How can a binder grip a surface that mixes oily side chains with charges of both signs? This site on an N-acetyltransferase domain-containing protein from Bacillales sets tryptophan and valine among glutamates and arginines, and any charge buried there needs a partner in place of water.

Target sequence: MAGQLYLMKPCAELQAEYISFYEEWKESGEPIVPWVVDREPYDFPAYLEFLESESNEENLPDGYVPHSTYWLVNEERRIVGAVNIRHRLNERLRKNSGHIGYGIRPSERRKGYATEILAQALPITSELGINEVLVICDYDNVASEKTIRKNGGVFESECTDDDGLVIRRFWITRPS

Starting nanobody: EVQLVESGGGLVQAGGSLRLSCVASGIDGGLGVMAWYRQPPGNERDWVATITDDGADYADSVKGRFTVSRDNAKNTLYLQMNSLEPEDTATYYCWDVRNEIWGQGTLVTVSS

A model of the two together, with the target as the first chain:
Amino acid sequence: MAGQLYLMKPCAELQAEYISFYEEWKESGEPIVPWVVDREPYDFPAYLEFLESESNEENLPDGYVPHSTYWLVNEERRIVGAVNIRHRLNERLRKNSGHIGYGIRPSERRKGYATEILAQALPITSELGINEVLVICDYDNVASEKTIRKNGGVFESECTDDDGLVIRRFWITRPS
Amino acid sequence: EVQLVESGGGLVQAGGSLRLSCVASGIDGGLGVMAWYRQPPGNERDWVATITDDGADYADSVKGRFTVSRDNAKNTLYLQMNSLEPEDTATYYCWDVRNEIWGQGTLVTVSS
Repeated sequence: MAGQLYLMKPCAELQAEYISFYEEWKESGEPIVPWVVDREPYDFPAYLEFLESESNEENLPDGYVPHSTYWLVNEERRIVGAVNIRHRLNERLRKNSGHIGYGIRPSERRKGYATEILAQALPITSELGINEVLVICDYDNVASEKTIRKNGGVFESECTDDDGLVIRRFWITRPS
Repeated sequence: EVQLVESGGGLVQAGGSLRLSCVASGIDGGLGVMAWYRQPPGNERDWVATITDDGADYADSVKGRFTVSRDNAKNTLYLQMNSLEPEDTATYYCWDVRNEIWGQGTLVTVSS
């Protein structure tokens, strides 16, 4: 049932597939996650350069956190989701967002892809030296909570973020 | 086996300070994500603070008054409580998130 899925670094070869993915999200009218997908990609070389430059701290203003973006691609080379991994947390990220933001293409949901994209992001967090991974969901988002728990997330707290939204905080930790 | 033992609770007057300790044993690789909770008499446990390698977070009700810290060489978690109020009266528990283990608790009573 679940076909073979791979996290890939953004690449020029999948320009048409990415634009199709972006346009589906935009047409859905839903909030886009991760935030980097909300950025217009029509100058695709510039978009790829943006993603690459944002992953290098030397290219960022002081106080900004480097982050890396990956696409979840199926065996037909269709982009079904995206994940953004912050290399560390600042105060805002600790309270509102956590280390990992991910989203599944609207037409590809309810296929276990959210669980898979998070599972494949975790080895990348280890390569980045992140041993305590914070993942946050809205308090009433049962599907997201299930995804986090399936990936070894353990509930730590429920609190109110800067926007007044009640969120639940989970940590995914690995034995040393 | 992992065990957590809290200490440092007691009776203190309002406006006073107290430092709680939570000593972990049986931990491999040092302390991970650790939290303090408290249970006021007749109520549920409430989250107080969390500490990680990269920082700490606090419940709004204690922010600015309480400080969580840890000494990994001693496998010990601390809670420094300042400007205590009668509403801070509770049994305080440490929580090891990774292992899902609670300590036995230590009672803090703040008199008016």

Nothing here is measured: structures and outcomes alike come from computation. Numbering runs sequentially along each chain, not by an antibody scheme. All replacements are in the binder, and each candidate is built on and compared with the working design, the best so far.

## Candidate 1

Gly32 in CDR1 grazes target Glu132, and the backbone of Gly55 in CDR2 hydrogen-bonds to target Arg94. What happens to binding with p.Gly32Glu and p.Gly55Ala?

Prediction: It likely drops sharply. No reliable pose emerges. Either loop may need glycine's flexibility, but the two effects cannot be separated.

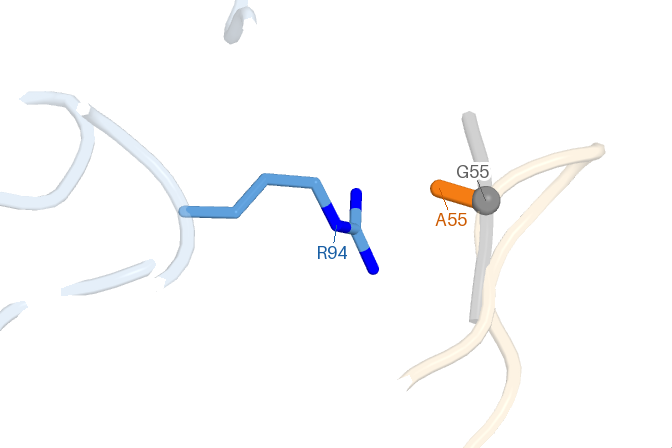
Binder p.Gly55Ala by target Arg94, overlaid on the earlier pose, with the old residue gray, the new orange and the target blue. The close-ups each come from a single predicted structure, whose polar contacts are dashed; only those that persist from model to model count as bonds in the text.

## Candidate 2

Asp57 in CDR2 forms salt bridges with target Arg94 and Arg169, while Val97 in CDR3 rests against target Val154 and Glu156. Do p.Asp57His and p.Val97Leu leave binding unchanged?

Prediction: No, it falls steeply. The binder's placement becomes uncertain. Lost charge pairing or a poorly fitting leucine could be responsible.

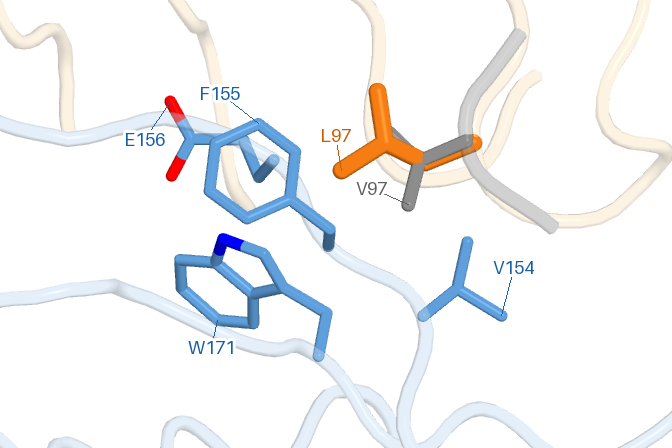
Binder p.Val97Leu overlaid on the earlier pose, near target Val154, Glu156 and Trp171.

## Candidate 3

Gly55 bonds through its backbone to target Arg94, and Arg98 in CDR3 lies against target Thr173. Are p.Gly55Arg and p.Arg98Lys likely to harm binding?

Prediction: Yes, likely very harmful. No dependable complex results. A new arginine near target Arg94 may be repelled, though the lysine could also contribute.

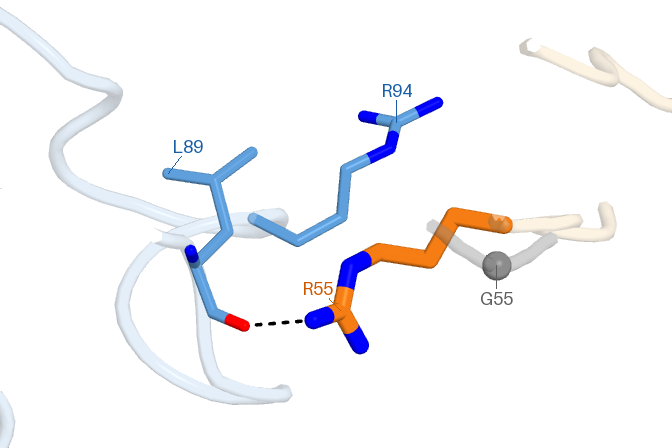
Binder p.Gly55Arg with target Leu89 and Arg94.

## Candidate 4

Val33 in CDR1 sits against target Glu132 and Trp171. Is binding stronger or weaker with p.Val33Ile?

Prediction: Neither; about equal. Isoleucine keeps both contacts and also reaches target Thr173, apparently to little effect. The starting nanobody remains the working design.

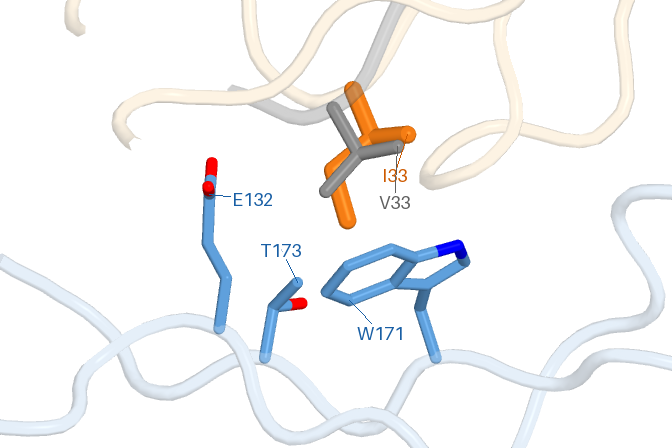
Binder p.Val33Ile with target Glu132, Trp171 and Thr173.

## Candidate 5

Gly32 brushes target Glu132, while Thr52 in CDR2 hydrogen-bonds to target Arg94 and leans on target Trp171. Do p.Gly32Arg and p.Thr52Ile make binding tighter?

Prediction: No, less tight. The pose is unresolved. Isoleucine lacks threonine's hydrogen-bonding hydroxyl, and arginine may crowd CDR1.

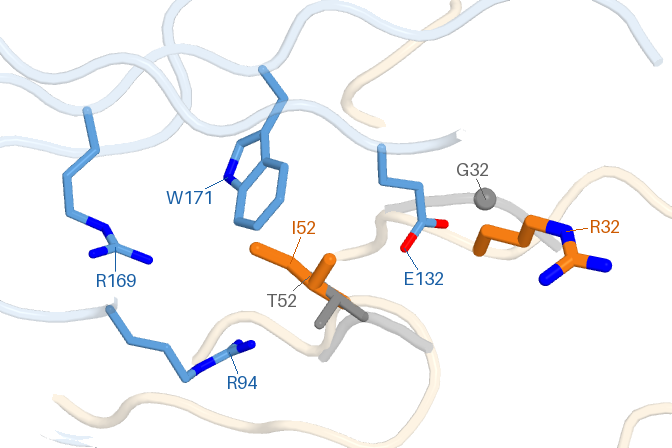
Binder p.Thr52Ile and p.Gly32Arg overlaid on the earlier pose, near target Arg94, Glu132 and Trp171.

## Candidate 6

Gly32 still skims target Glu132, and Gly55 still bonds to target Arg94. What happens to binding with p.Gly32Asp and p.Gly55Ala?

Prediction: It likely goes down. There is no trustworthy pose to inspect. Aspartate may repel target Glu132, or alanine may strain CDR2.

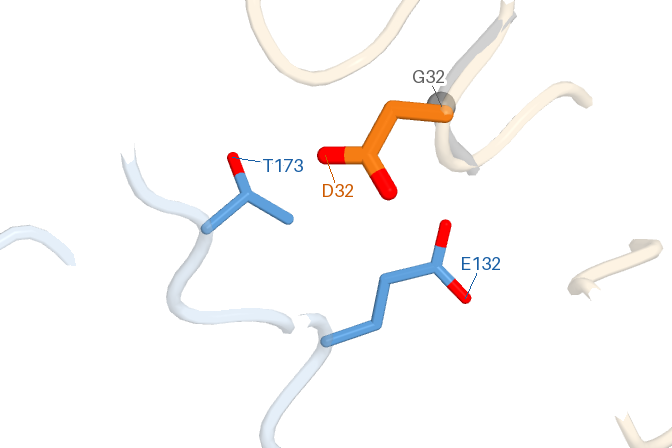
Binder p.Gly32Asp overlaid on the earlier pose, near target Glu132 and Thr173.

## Candidate 7

Asp57 pairs its charge with target Arg94 and Arg169. Does p.Asp57Ser leave binding unchanged?

Prediction: No, it rises greatly, and this becomes the working design. Serine only grazes target Arg94. The backbone of binder Asp54 now bonds to that arginine, and binder Val97 reaches target Trp171. Binder Trp47 and Asp53 lose their hydrogen bonds to target Glu156 and Glu132, respectively.

Salt bridges do not always repay the cost of stripping water from their charges. A small neutral residue may avoid that cost and let CDR2 settle differently.

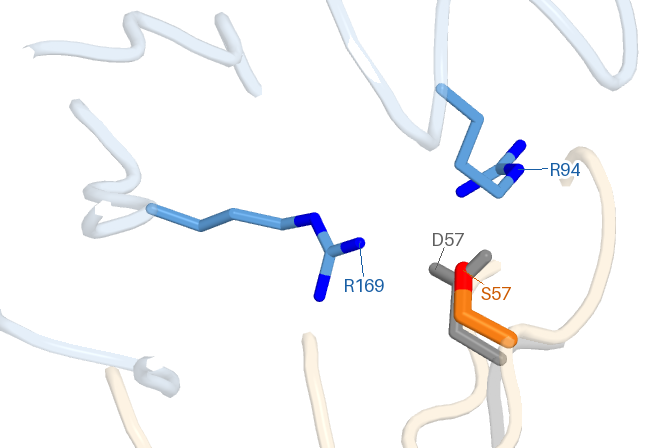
Binder p.Asp57Ser with target Arg94 and Arg169.

## Candidate 8

Gly55 now only brushes target Arg94, and Arg98 still meets target Thr173. Are p.Gly55Ala and p.Arg98Lys likely to harm binding?

Prediction: Yes, severely. The binder finds no convincing placement. With so little contact at position 55, any harm from alanine may concern loop shape, but lysine could equally be responsible.

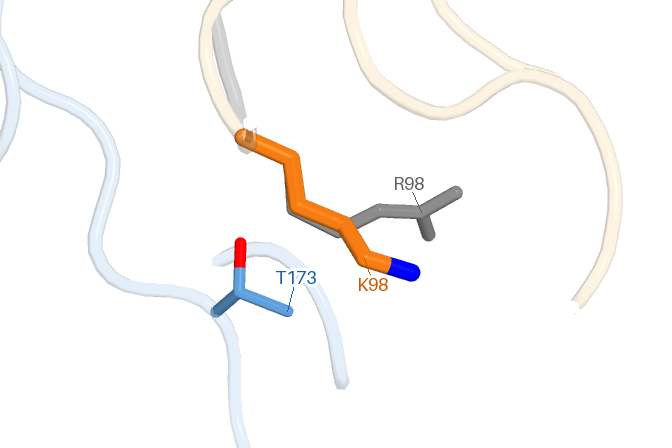
Binder p.Arg98Lys with target Thr173.

## Candidate 9

Gly29 in CDR1 has no lasting target contact, and Thr52 rests on target Trp171. Is binding stronger or weaker with p.Gly29Asp and p.Thr52Ser?

Prediction: Stronger, and both replacements carry forward. Asp29 makes no steady contact either, while Ser52 stays against target Trp171. Binder Asp53 regains its backbone bond to target Glu132 and presses against it, and binder Asp54 meets target Leu89. Removing a methyl group may let CDR2 sit closer, although an indirect effect of Asp29 remains possible.

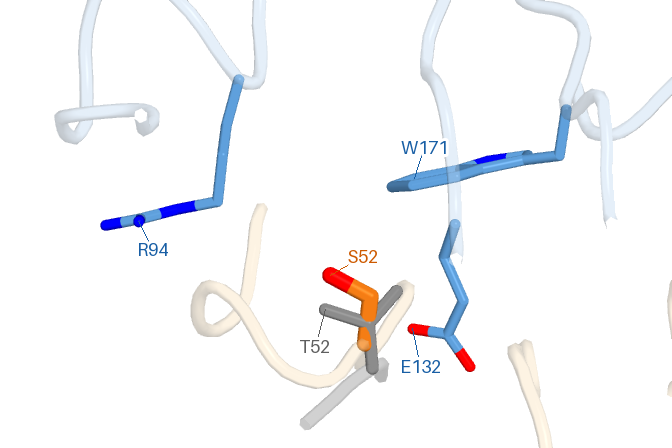
Binder p.Thr52Ser with target Arg94, Glu132 and Trp171.

## Candidate 10

Gly55 lightly touches target Arg94, and Ser57 currently has no steady partner. Do p.Gly55Ser and p.Ser57Thr make binding tighter?

Prediction: No, far less tight. Both new residues graze target Arg94, and Thr57 also skims target Arg169. Binder Asp53 loses its hold on target Glu132, suggesting that added bulk displaces the loop.

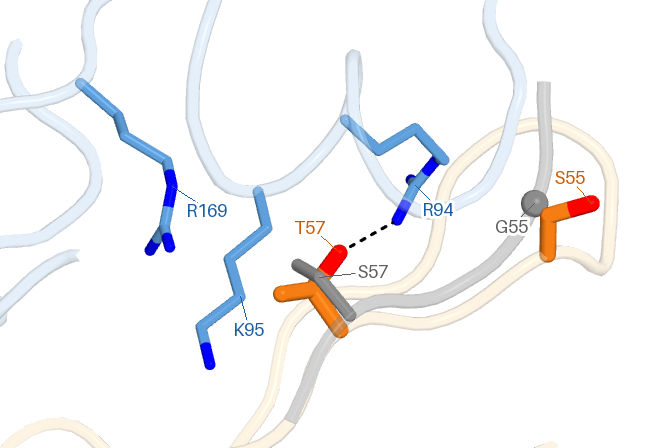
Binder p.Ser57Thr and p.Gly55Ser with target Arg94, Lys95 and Arg169.

## Candidate 11

The backbone of Ala56 in CDR2 bonds to target Arg94, and Val97 contacts target Val154, Glu156 and Trp171. What happens to binding with p.Ala56Asn and p.Val97Phe?

Prediction: It likely rises substantially, and both join the working design. Phe97 keeps the same partners, while Asn56 merely brushes target Arg94. Binder Trp47 gains packing against target Glu156, binder Thr50 shifts its packing from there to target Trp171, and binder Asp54 reaches target Arg88. The salt bridge from binder Asp60 to target Lys95 disappears.

The aromatic ring plausibly covers the nonpolar patch more fully, but neither replacement is tested alone.

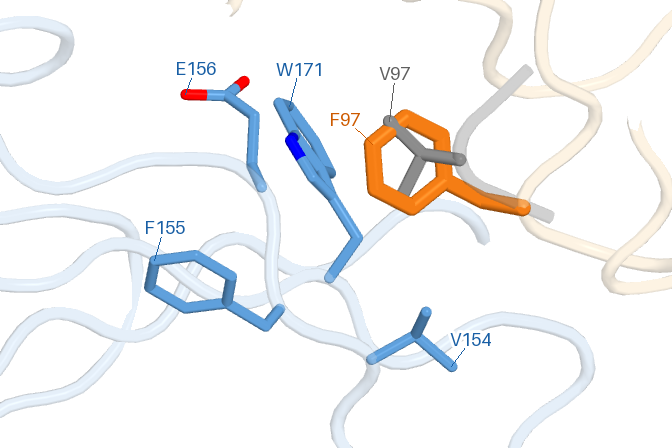
Binder p.Val97Phe with target Val154, Phe155, Glu156 and Trp171.

## Candidate 12

Thr50 in CDR2 hydrogen-bonds to target Glu156 and touches target Trp171, while Arg98 skims target Thr173 and Arg174. Do p.Thr50Ile and p.Arg98Leu leave binding unchanged?

Prediction: No, it drops heavily. No credible pose remains. Losing the hydroxyl may deprive target Glu156 of a partner, and leucine may suit its polar surroundings poorly.

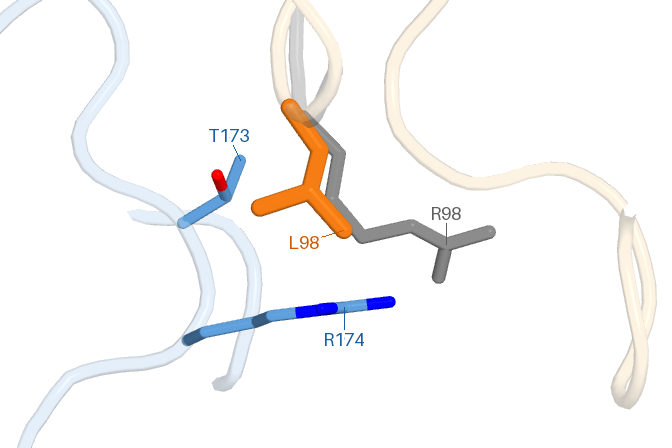
Binder p.Arg98Leu overlaid on the earlier pose, near target Thr173 and Arg174.

## Candidate 13

Gly32 just reaches target Glu132, and Thr50 engages target Glu156 and Trp171. Are p.Gly32Thr and p.Thr50Asn likely to harm binding?

Prediction: Yes, greatly. The complex is too uncertain to show why. Asparagine is polar but may miss threonine's bonding geometry, and position 32 may lack room for a side chain.

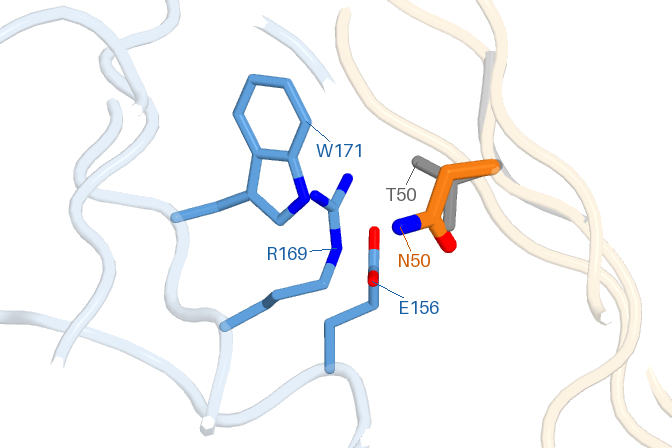
Binder p.Thr50Asn overlaid on the earlier pose, near target Glu156, Arg169 and Trp171.

## Candidate 14

Asp53 lies against target Glu132 and bonds to it through the backbone, despite their like charges. Ser57 now hydrogen-bonds to target Arg169. Is binding stronger or weaker with p.Asp53Tyr and p.Ser57Asp?

Prediction: Much weaker. No clear pose appears. Restoring Asp57 reverses an earlier favorable replacement and probably contributes, while bulky tyrosine may disturb the loop.

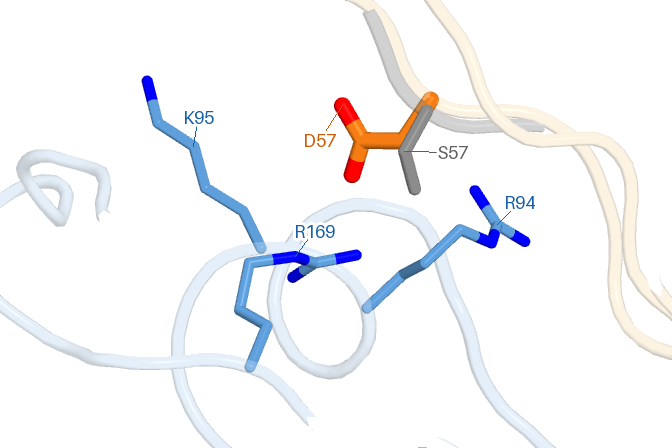
Binder p.Ser57Asp overlaid on the earlier pose, near target Arg94, Lys95 and Arg169.

## Candidate 15

Asp29 has no persistent target contact, and Phe97 covers target Val154, Glu156 and Trp171. Do p.Asp29Trp and p.Phe97Leu make binding tighter?

Prediction: No, much less tight. Trp29 finds no steady partner, Leu97 keeps the other contacts but misses target Glu156, and binder Asp53 loses its bond and packing with target Glu132. Leucine may fill the patch less well, though tryptophan could also alter CDR1.

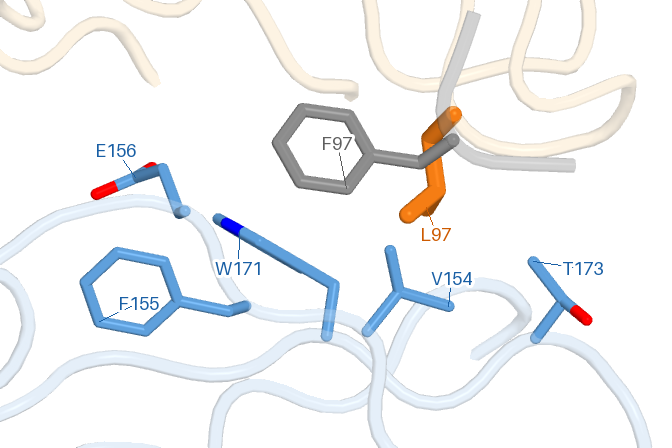
Binder p.Phe97Leu with target Val154, Glu156, Trp171 and Thr173.

## What does this target want?

Candidate 11 is the best overall, with far better predicted binding than the start. It carries p.Gly29Asp, p.Thr52Ser, p.Ala56Asn, p.Asp57Ser and p.Val97Phe.

Final sequence: EVQLVESGGGLVQAGGSLRLSCVASGIDDGLGVMAWYRQPPGNERDWVATISDDGNSYADSVKGRFTVSRDNAKNTLYLQMNSLEPEDTATYYCWDFRNEIWGQGTLVTVSS

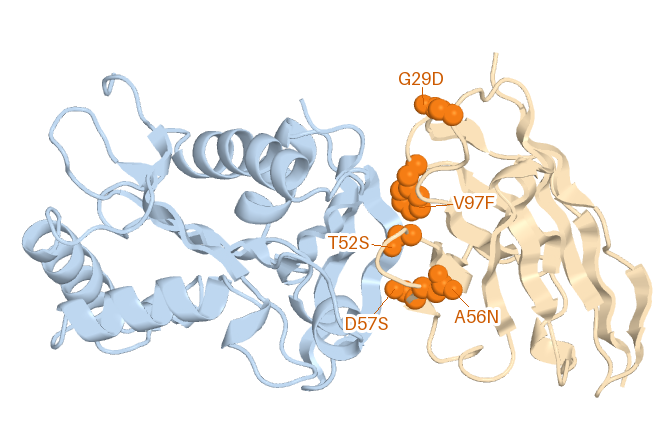
The final complex, with the target pale blue, the binder pale orange and the side chains that differ from the start as orange spheres.

The predictions favor an aromatic ring at binder position 97 over target Val154, Glu156 and Trp171, with valine or isoleucine at 33. Binder Thr50 and framework Tyr37 hydrogen-bond to target Glu156, the latter to its backbone, while framework Trp47 packs alongside.

In CDR2, they favor small hydroxyl side chains: Ser52 against target Trp171 and, most clearly, Ser57 by target Arg169. Binder Asp53 and Asp54 add backbone bonds to target Glu132 and Arg94, respectively, and Asp54 also bonds to target His99.

They disfavor aspartate at binder position 57, despite the nearby arginines. Candidates that put leucine at 97 or replace binder Gly32, Thr50, Gly55 or Arg98 also consistently fare worse, though each carries a second replacement, so those cautions are less certain.